The starting design was a 68-residue minibinder, modelled with its second helix lying across the strands of a DUF1934 domain-containing protein from Kandleria.

Target sequence: MRKKIYYKSLFDYGGQKDKIEYIELGTYIKEEEHQIRMSTKDGEMRIFYDDENVRLMHNQSMLRFKKGERILNHYKTVQGEIPLVSEVESLNHTKDTLRFIYHLYQGEAHVARVFLYVRMQEPGVYA

Starting binder sequence: MLTEEERIIKYAREQFRKFLGLELEYPKVEGDYVYFRVLGKDFKVLRENYKAAVIAKILLTANKMLVR

Co-folded model of the target and the binder:
Amino acid sequence: MRKKIYYKSLFDYGGQKDKIEYIELGTYIKEEEHQIRMSTKDGEMRIFYDDENVRLMHNQSMLRFKKGERILNHYKTVQGEIPLVSEVESLNHTKDTLRFIYHLYQGEAHVARVFLYVRMQEPGVYA
Amino acid sequence: MLTEEERIIKYAREQFRKFLGLELEYPKVEGDYVYFRVLGKDFKVLRENYKAAVIAKILLTANKMLVR
Repeated sequence: MRKKIYYKSLFDYGGQKDKIEYIELGTYIKEEEHQIRMSTKDGEMRIFYDDENVRLMHNQSMLRFKKGERILNHYKTVQGEIPLVSEVESLNHTKDTLRFIYHLYQGEAHVARVFLYVRMQEPGVYA
Repeated sequence: MLTEEERIIKYAREQFRKFLGLELEYPKVEGDYVYFRVLGKDFKVLRENYKAAVIAKILLTANKMLVR
């Protein structure tokens, strides 16, 4: 199902903040889990989620999350992998939004707190 | 023996080289900040939190490299 997708993430690391925003035409599918897919200037993004789980995919890199669990990820990069532990702070969604807050650690060291917001809208004839 | 500033710069260089295969340009520590350039972009990160900030910038830079 085609949607106009508003994507925003805010990375907070040690008091510094970086923001990534995209507004793209993409697709939304809901079967056993929700799936958002969009092509951006920085590559393809896919977000899979349900009430307990999230998988964030960007090109060939993936982060996995599950409420109540810390998950070790091997985040793929050009030269190798970054071992990152993921942790869910909050995960909420409606029929047309996703609000997801998570943490990333390298070993025991906190790397970042990330707020992820997605809003999906019916594509307008001219929008 | 390395100064604190030299250790910070060494750490940043090592991490970018290790994970992204990139060399930092013009790294320096000045006041409360660490400065460096990578892929033509200038970065400024807090000195007191340089380890977390470097990893975070590596993650953000990795997303821009469009790896497949």

Along that helix, binder Ile55, Ala56, Leu59 and Leu60 rested on largely nonpolar target side chains, while Lys57, Asn63 and Lys64 made polar contacts. Phe19 in the binder's first helix met the target's Thr77 to Ile82 segment, and the binder's third strand ran beside target Gln16. All structures here were predicted, and every effect on binding was calculated from them, not measured.

Round 1 changed binder leucine 20 to isoleucine and alanine 52 to leucine, and was predicted to be very harmful. Leu20 in the first helix had only grazed target Thr77 to Gln79, and Ala52 in the second had grazed target His110 and Val111. The variant could not be placed reliably. Crowding at position 52 was a plausible cause, but neither mutation was isolated.

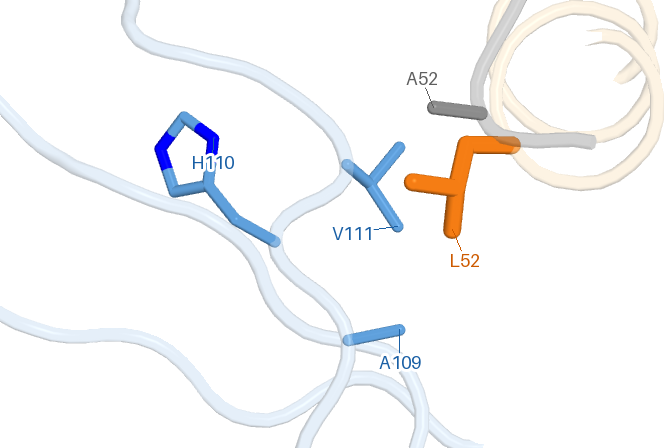
Binder alanine 52 to leucine near target Ala109, His110 and Val111, with the old side chain gray, the new one orange and target residues blue. Throughout, dashed lines are the polar contacts of just the one model drawn; only those that persist from model to model count as bonds in the text.

Round 2 paired valine 45 to glutamine with lysine 64 to tyrosine, and the calculation strongly disfavored it. Binder Val45, on the third strand, had little contact with the target, whereas Lys64 had formed a salt bridge with target Asp42 despite the like charge of nearby Lys41. Losing that bridge may have mattered, but no dependable complex emerged to show it.

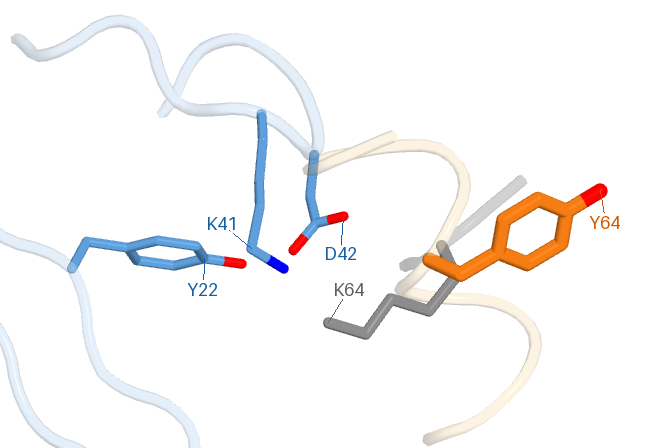
Lysine 64 to tyrosine near target Tyr22, Lys41 and Asp42, with the variant laid onto the earlier design's pose.

In round 3, valine 45 to threonine with alanine 52 to serine was predicted to be neutral. Binder Thr45 stayed at the fringe of the interface. Ser52 added a hydrogen bond to the backbone of target His110, and binder Arg17 gained a backbone hydrogen bond with target Gln79. New hydrogen bonds need not bring a net gain, since polar groups give up water to form them.

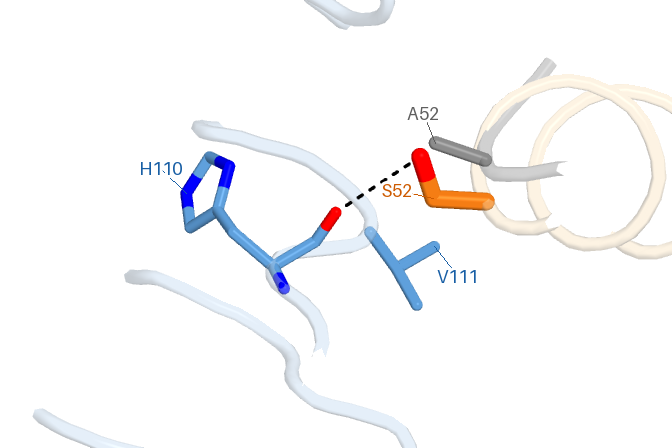
Alanine 52 to serine beside target His110 and Val111.

Phenylalanine 19 to asparagine, in round 4, was predicted to be harmless. Binder Asn19 no longer leaned on target Glu81, but it kept the contact with Ile82 and the backbone hydrogen bonds with Thr77 and Gln79, and added another with Val78. This suggested that the site depended more on the backbone than on the ring.

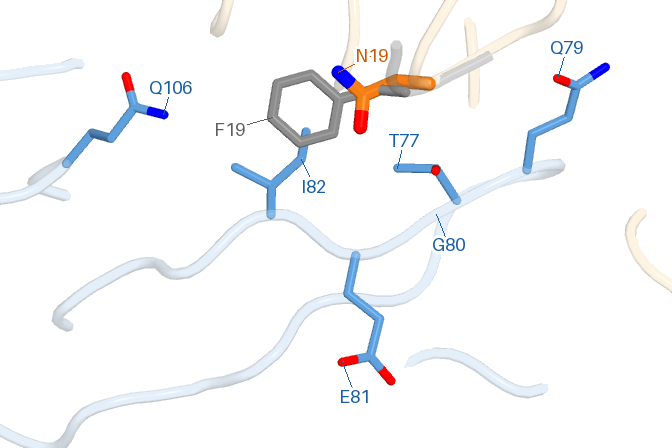
Phenylalanine 19 to asparagine among target Thr77, Gln79, Glu81 and Ile82.

Round 5 combined isoleucine 55 to alanine with leucine 66 to glutamate, and was predicted to be deleterious. Binder Ile55 had pressed against target Gln106 and Val111, which alanine scarcely reached. Glu66 put a negative charge where leucine had brushed target Asp42 and Asn59. Lost packing, charge repulsion or both could have been responsible.

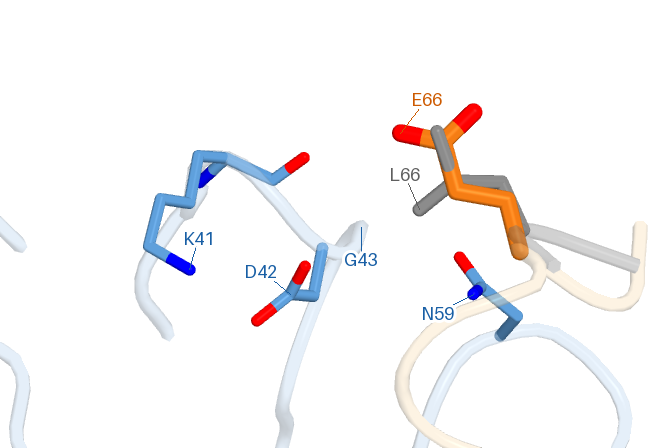
Leucine 66 to glutamate near target Lys41, Asp42 and Asn59.

Round 6, phenylalanine 19 to arginine with alanine 53 to tryptophan, was disfavored by the calculation. Binder Arg19 preserved the backbone bonds with target Thr77 and Gln79, and traded packing against Glu81 for a hydrogen bond to its backbone. Trp53, on the second helix, kept the contact with target Tyr13 and extended to Gly14. These contacts did not explain the decline.

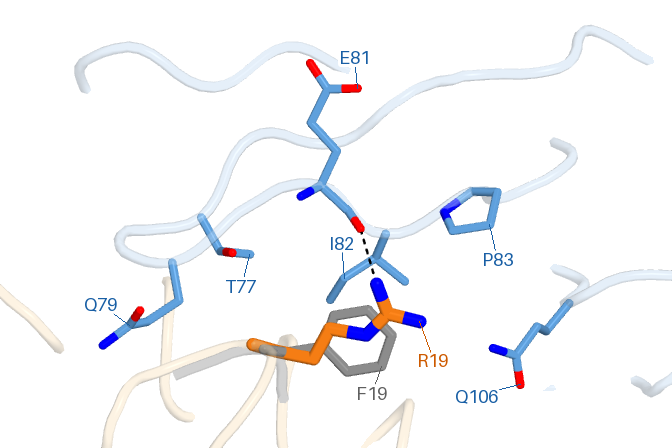
Phenylalanine 19 to arginine among target Thr77, Gln79, Glu81 and Ile82.

In round 7, leucine 66 to methionine made no appreciable difference to the prediction. Near the end of the binder's second helix, Met66 lay against target Lys76 and Thr77 and made a backbone hydrogen bond with Asn59. Despite this closer contact, the starting sequence remained the best design so far.

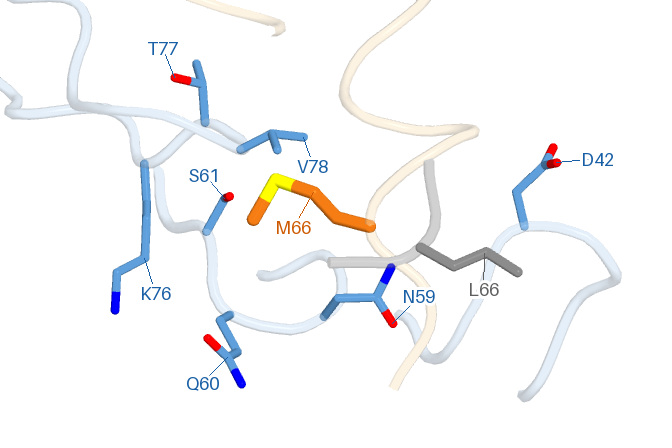
Leucine 66 to methionine near target Asn59, Lys76 and Thr77.

Round 8 changed asparagine 63 to histidine, which was predicted to be beneficial. Binder Asn63 had hydrogen-bonded to target His58 and Tyr75. His63 bonded to target Tyr22 instead and nestled among Ile20, Asp42, Met45 and His58, while binder Arg17 gained a backbone bond with target Gln79. An imidazole ring offers both a flat packing surface and polar nitrogens, which probably suited this mixed pocket. The mutation was carried forward.

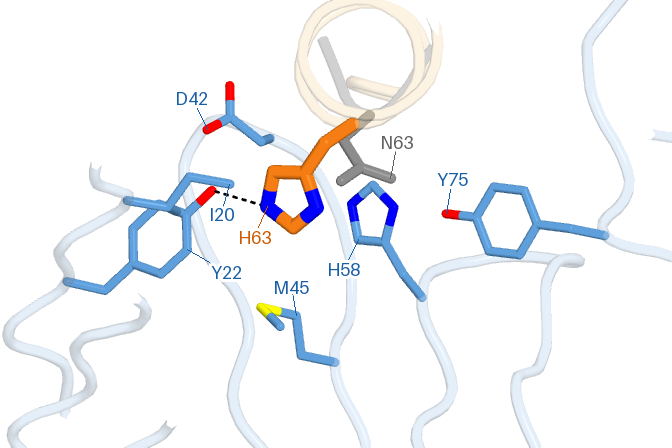
Asparagine 63 to histidine among target Ile20, Tyr22, Asp42, Met45, His58 and Tyr75.

Leucine 59 to proline, in round 9, was predicted to be severely deleterious relative to the His63 design. Binder Leu59 had sat against target Tyr75 and Leu84, and the variant had no credible binding arrangement. Proline lacks the amide hydrogen that a helix needs, so it probably distorted the main binding helix as well as removing a hydrophobic contact.

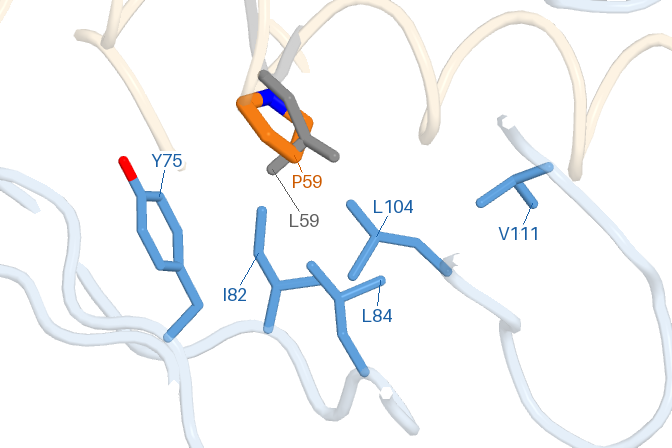
Leucine 59 to proline facing target Tyr75, Ile82 and Leu84.

Round 10 changed leucine 20 to alanine, and the calculation disfavored it. Although binder Leu20 touched the target only lightly, shortening it cost binder Arg17 and Phe19 their backbone bonds with target Gln79, and new packing elsewhere did not compensate. Leucine may have helped to position the first helix against that loop.

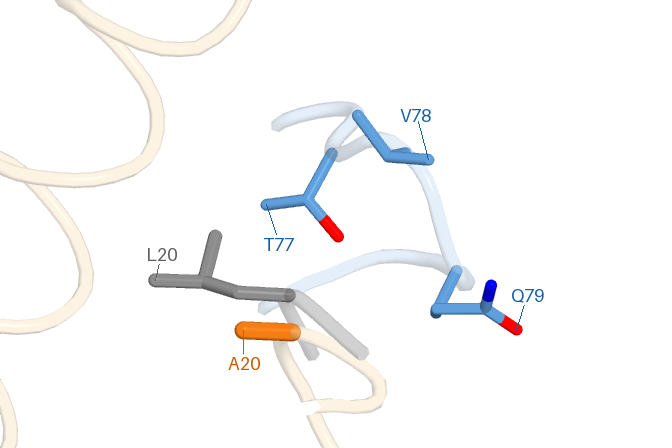
Leucine 20 to alanine beside target Thr77, Val78 and Gln79.

In round 11, alanine 52 to glycine was strongly favored by the calculation. Like alanine, binder Gly52 only skimmed the target around His110 and Val111, but other contacts shifted. Binder Ala56 reached target Val111, binder Ala53 eased away from target Tyr13, and binder Leu46 exchanged its backbone bond with target Gln16 for one with Gly14. Removing the methyl group probably let the helix settle closer, outweighing glycine's usual cost in a helix and fitting the suspicion that leucine had crowded this spot. With Gly52 and His63, this became the best design so far.

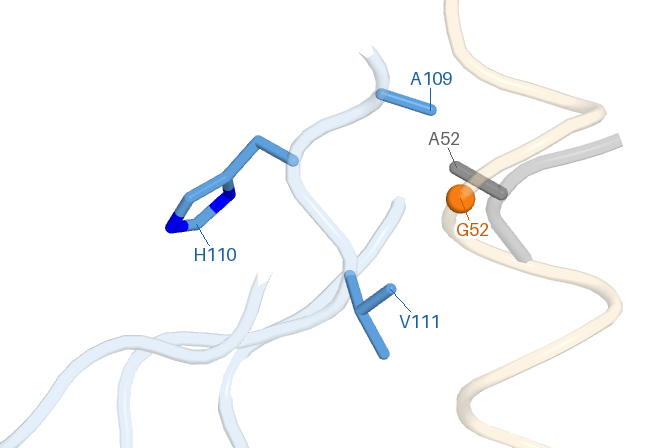
Alanine 52 to glycine beside target Ala109, His110 and Val111.

Round 12 joined phenylalanine 19 to tyrosine with leucine 66 to glycine, a pair predicted to be neutral. Binder Tyr19 retained phenylalanine's contacts, adding packing against target Thr77 and a backbone bond with Val78. Binder Gly66 was as peripheral as leucine had been, and neither mutation was kept from this round.

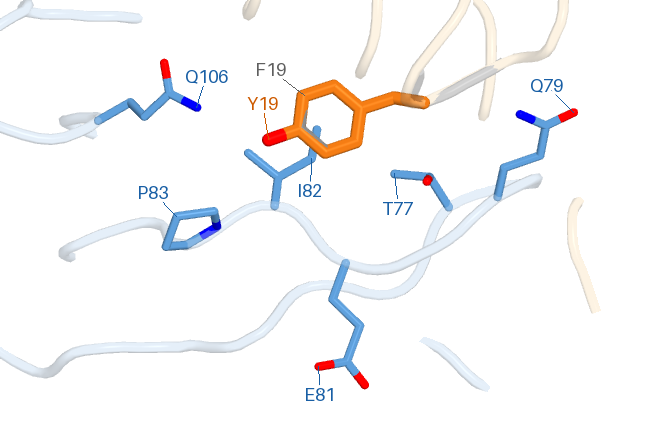
Phenylalanine 19 to tyrosine near target Thr77, Gln79, Glu81 and Ile82.

Round 13 tested phenylalanine 19 to tyrosine alone, and it was predicted to be harmless. The binder's ring still lay against target Glu81 and Ile82, and the backbone bonds with Thr77 and Gln79 persisted. The extra hydroxyl appeared to contribute little.

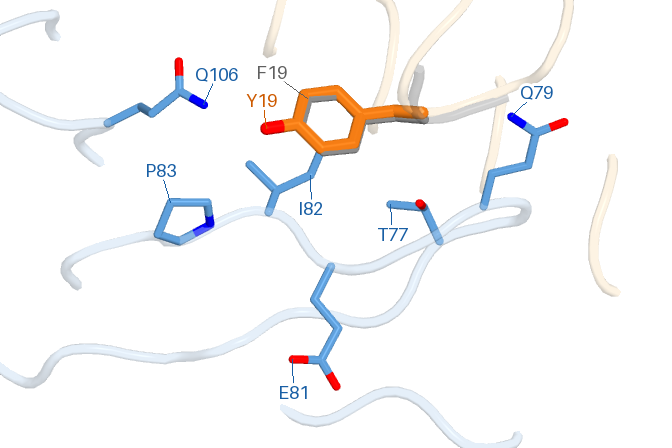
Phenylalanine 19 to tyrosine with target Thr77, Gln79, Glu81 and Ile82 around it.

Leucine 66 to glycine alone, in round 14, left the prediction essentially unchanged. Faint contacts with target Lys41 and Asp42 gave way to a backbone hydrogen bond with Asn59. With both methionine and glycine tolerated, binder position 66 seemed to carry little of the interface.

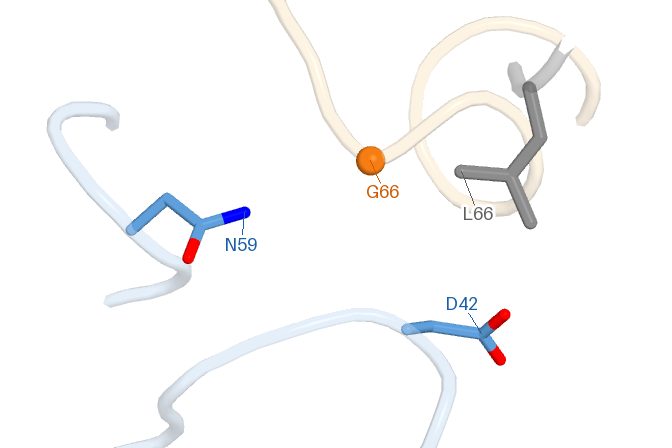
Leucine 66 to glycine near target Asp42 and Asn59, with the old binder laid onto the new pose.

Round 15 combined phenylalanine 19 to tyrosine with lysine 57 to alanine, and was predicted to be helpful. Binder Lys57 had formed a salt bridge with target Asp18 and had both touched and hydrogen-bonded to Tyr13. Alanine largely gave these up, but the binder's third strand took over: Lys41 paired with target Asp18, and binder Phe43 and Val45 closed on target Tyr13. Binder Tyr19 added contact with target Thr77, while binder Leu20 loosened from target Val78.

Because tyrosine alone had been neutral, the gain pointed to Ala57, although cooperation between them was not excluded. The long lysine may have kept the strand from approaching. Both mutations entered the best design so far.

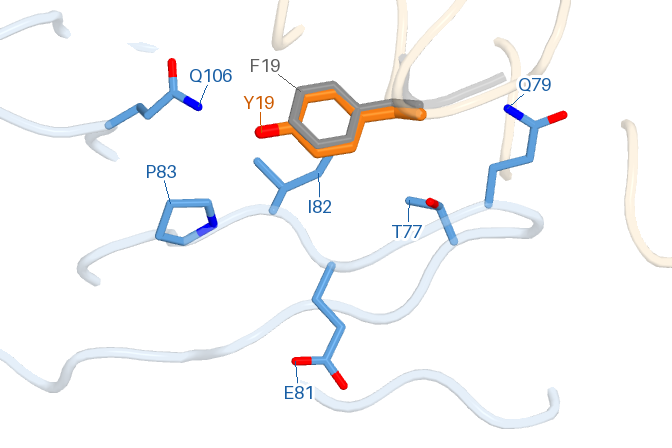
Phenylalanine 19 to tyrosine beside target Thr77, Gln79, Glu81 and Ile82.

In round 16, alanine 53 to tyrosine was neither favored nor disfavored. The ring covered target Tyr13 and Gly14, which alanine had hardly reached, and binder Asn49 bonded to the backbone of target His110. However, binder Phe43 and Leu46 lost contact with target Tyr13 and Gly15, respectively, so gains and losses may have cancelled.

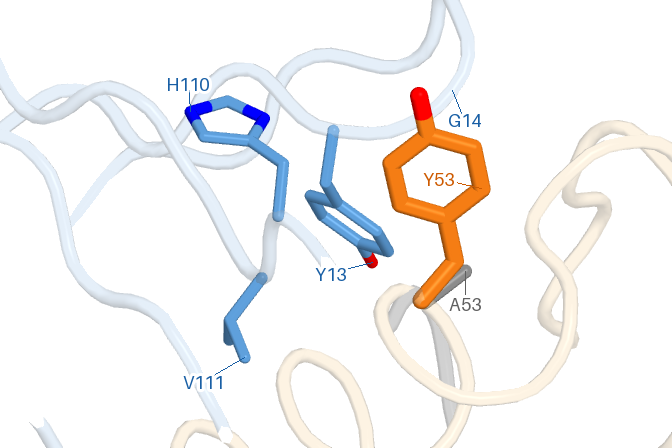
Alanine 53 to tyrosine near target Tyr13, Gly14, His110 and Val111.

Round 17, valine 45 to phenylalanine, was predicted to be neutral. Binder Phe45 kept valine's contact with target Tyr13 and stretched to Gly14, but the same contacts of binder Phe43 and Leu46 were lost again. Extra bulk seemed merely to redistribute the packing.

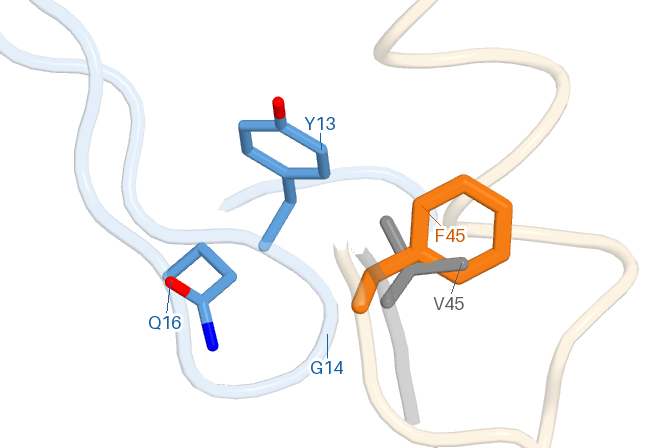
Valine 45 to phenylalanine beside target Tyr13, Gly14 and Gln16.

Round 18 changed leucine 46 to tyrosine, which was predicted to be harmless. Like leucine, binder Tyr46 lay over target Gly14 and Gly15 and shared a main-chain hydrogen bond with Gly14, a bond that requires no particular side chain.

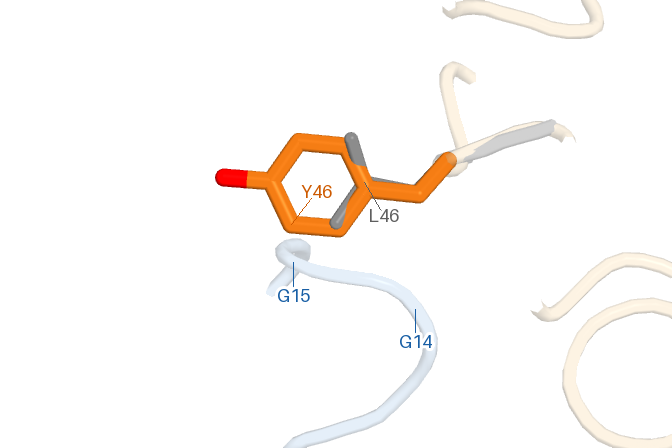
Leucine 46 to tyrosine beside target Gly14 and Gly15.

In round 19, leucine 46 to phenylalanine was computed to be neutral. The contacts with the target's glycine loop survived, and binder Val45 also met target Gly14. A ring apparently offered this loop nothing beyond what leucine supplied.

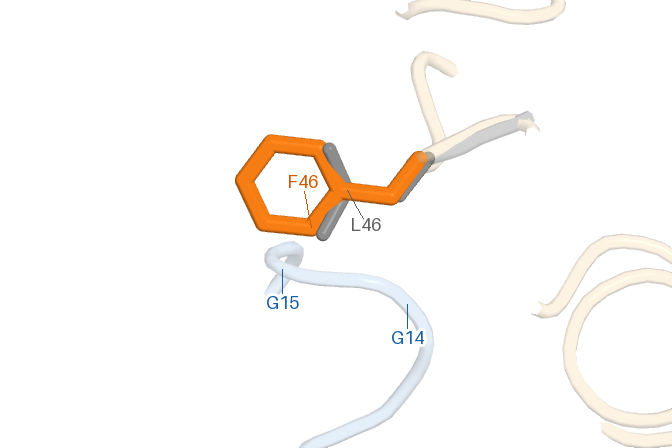
Leucine 46 to phenylalanine beside target Gly14 and Gly15.

The best design overall was that of round 15, carrying phenylalanine 19 to tyrosine, alanine 52 to glycine, lysine 57 to alanine and asparagine 63 to histidine. Its interface was modelled with confidence, and the calculation greatly favored it over the start.

Final binder sequence: MLTEEERIIKYAREQFRKYLGLELEYPKVEGDYVYFRVLGKDFKVLRENYKGAVIAAILLTAHKMLVR

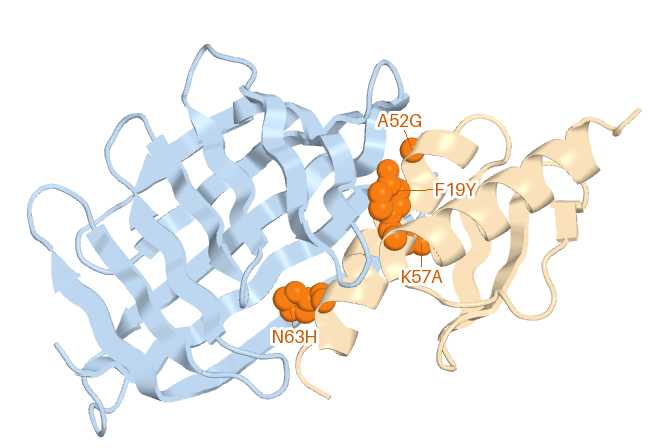
The whole final complex, with the target pale blue, the binder pale orange and the side chains that differ from the start as orange spheres.

Against this target, the predictions favored a binder helix with a nonpolar face: Ile55 and Ala56 against target Val111, Leu59 against target Tyr75 and Leu84, and Leu60 against target Phe11, Tyr13 and Ile20. They preferred histidine at binder position 63 for the pocket by target Tyr22, glycine at 52, and alanine over lysine at 57, with the third strand engaging target Tyr13, Gly14 and Asp18. Binder positions 19 and 46 supplied backbone hydrogen bonds and accepted several side chains, while added rings at 45 and 53 brought no predicted gain.

The clearest things to avoid in the binder were proline at 59 and shortening Leu20 to alanine. Isoleucine at 20 with leucine at 52, glutamine at 45 with tyrosine at 64, alanine at 55 with glutamate at 66, and arginine at 19 with tryptophan at 53 were also disfavored by the calculation, although each was tested only as a pair.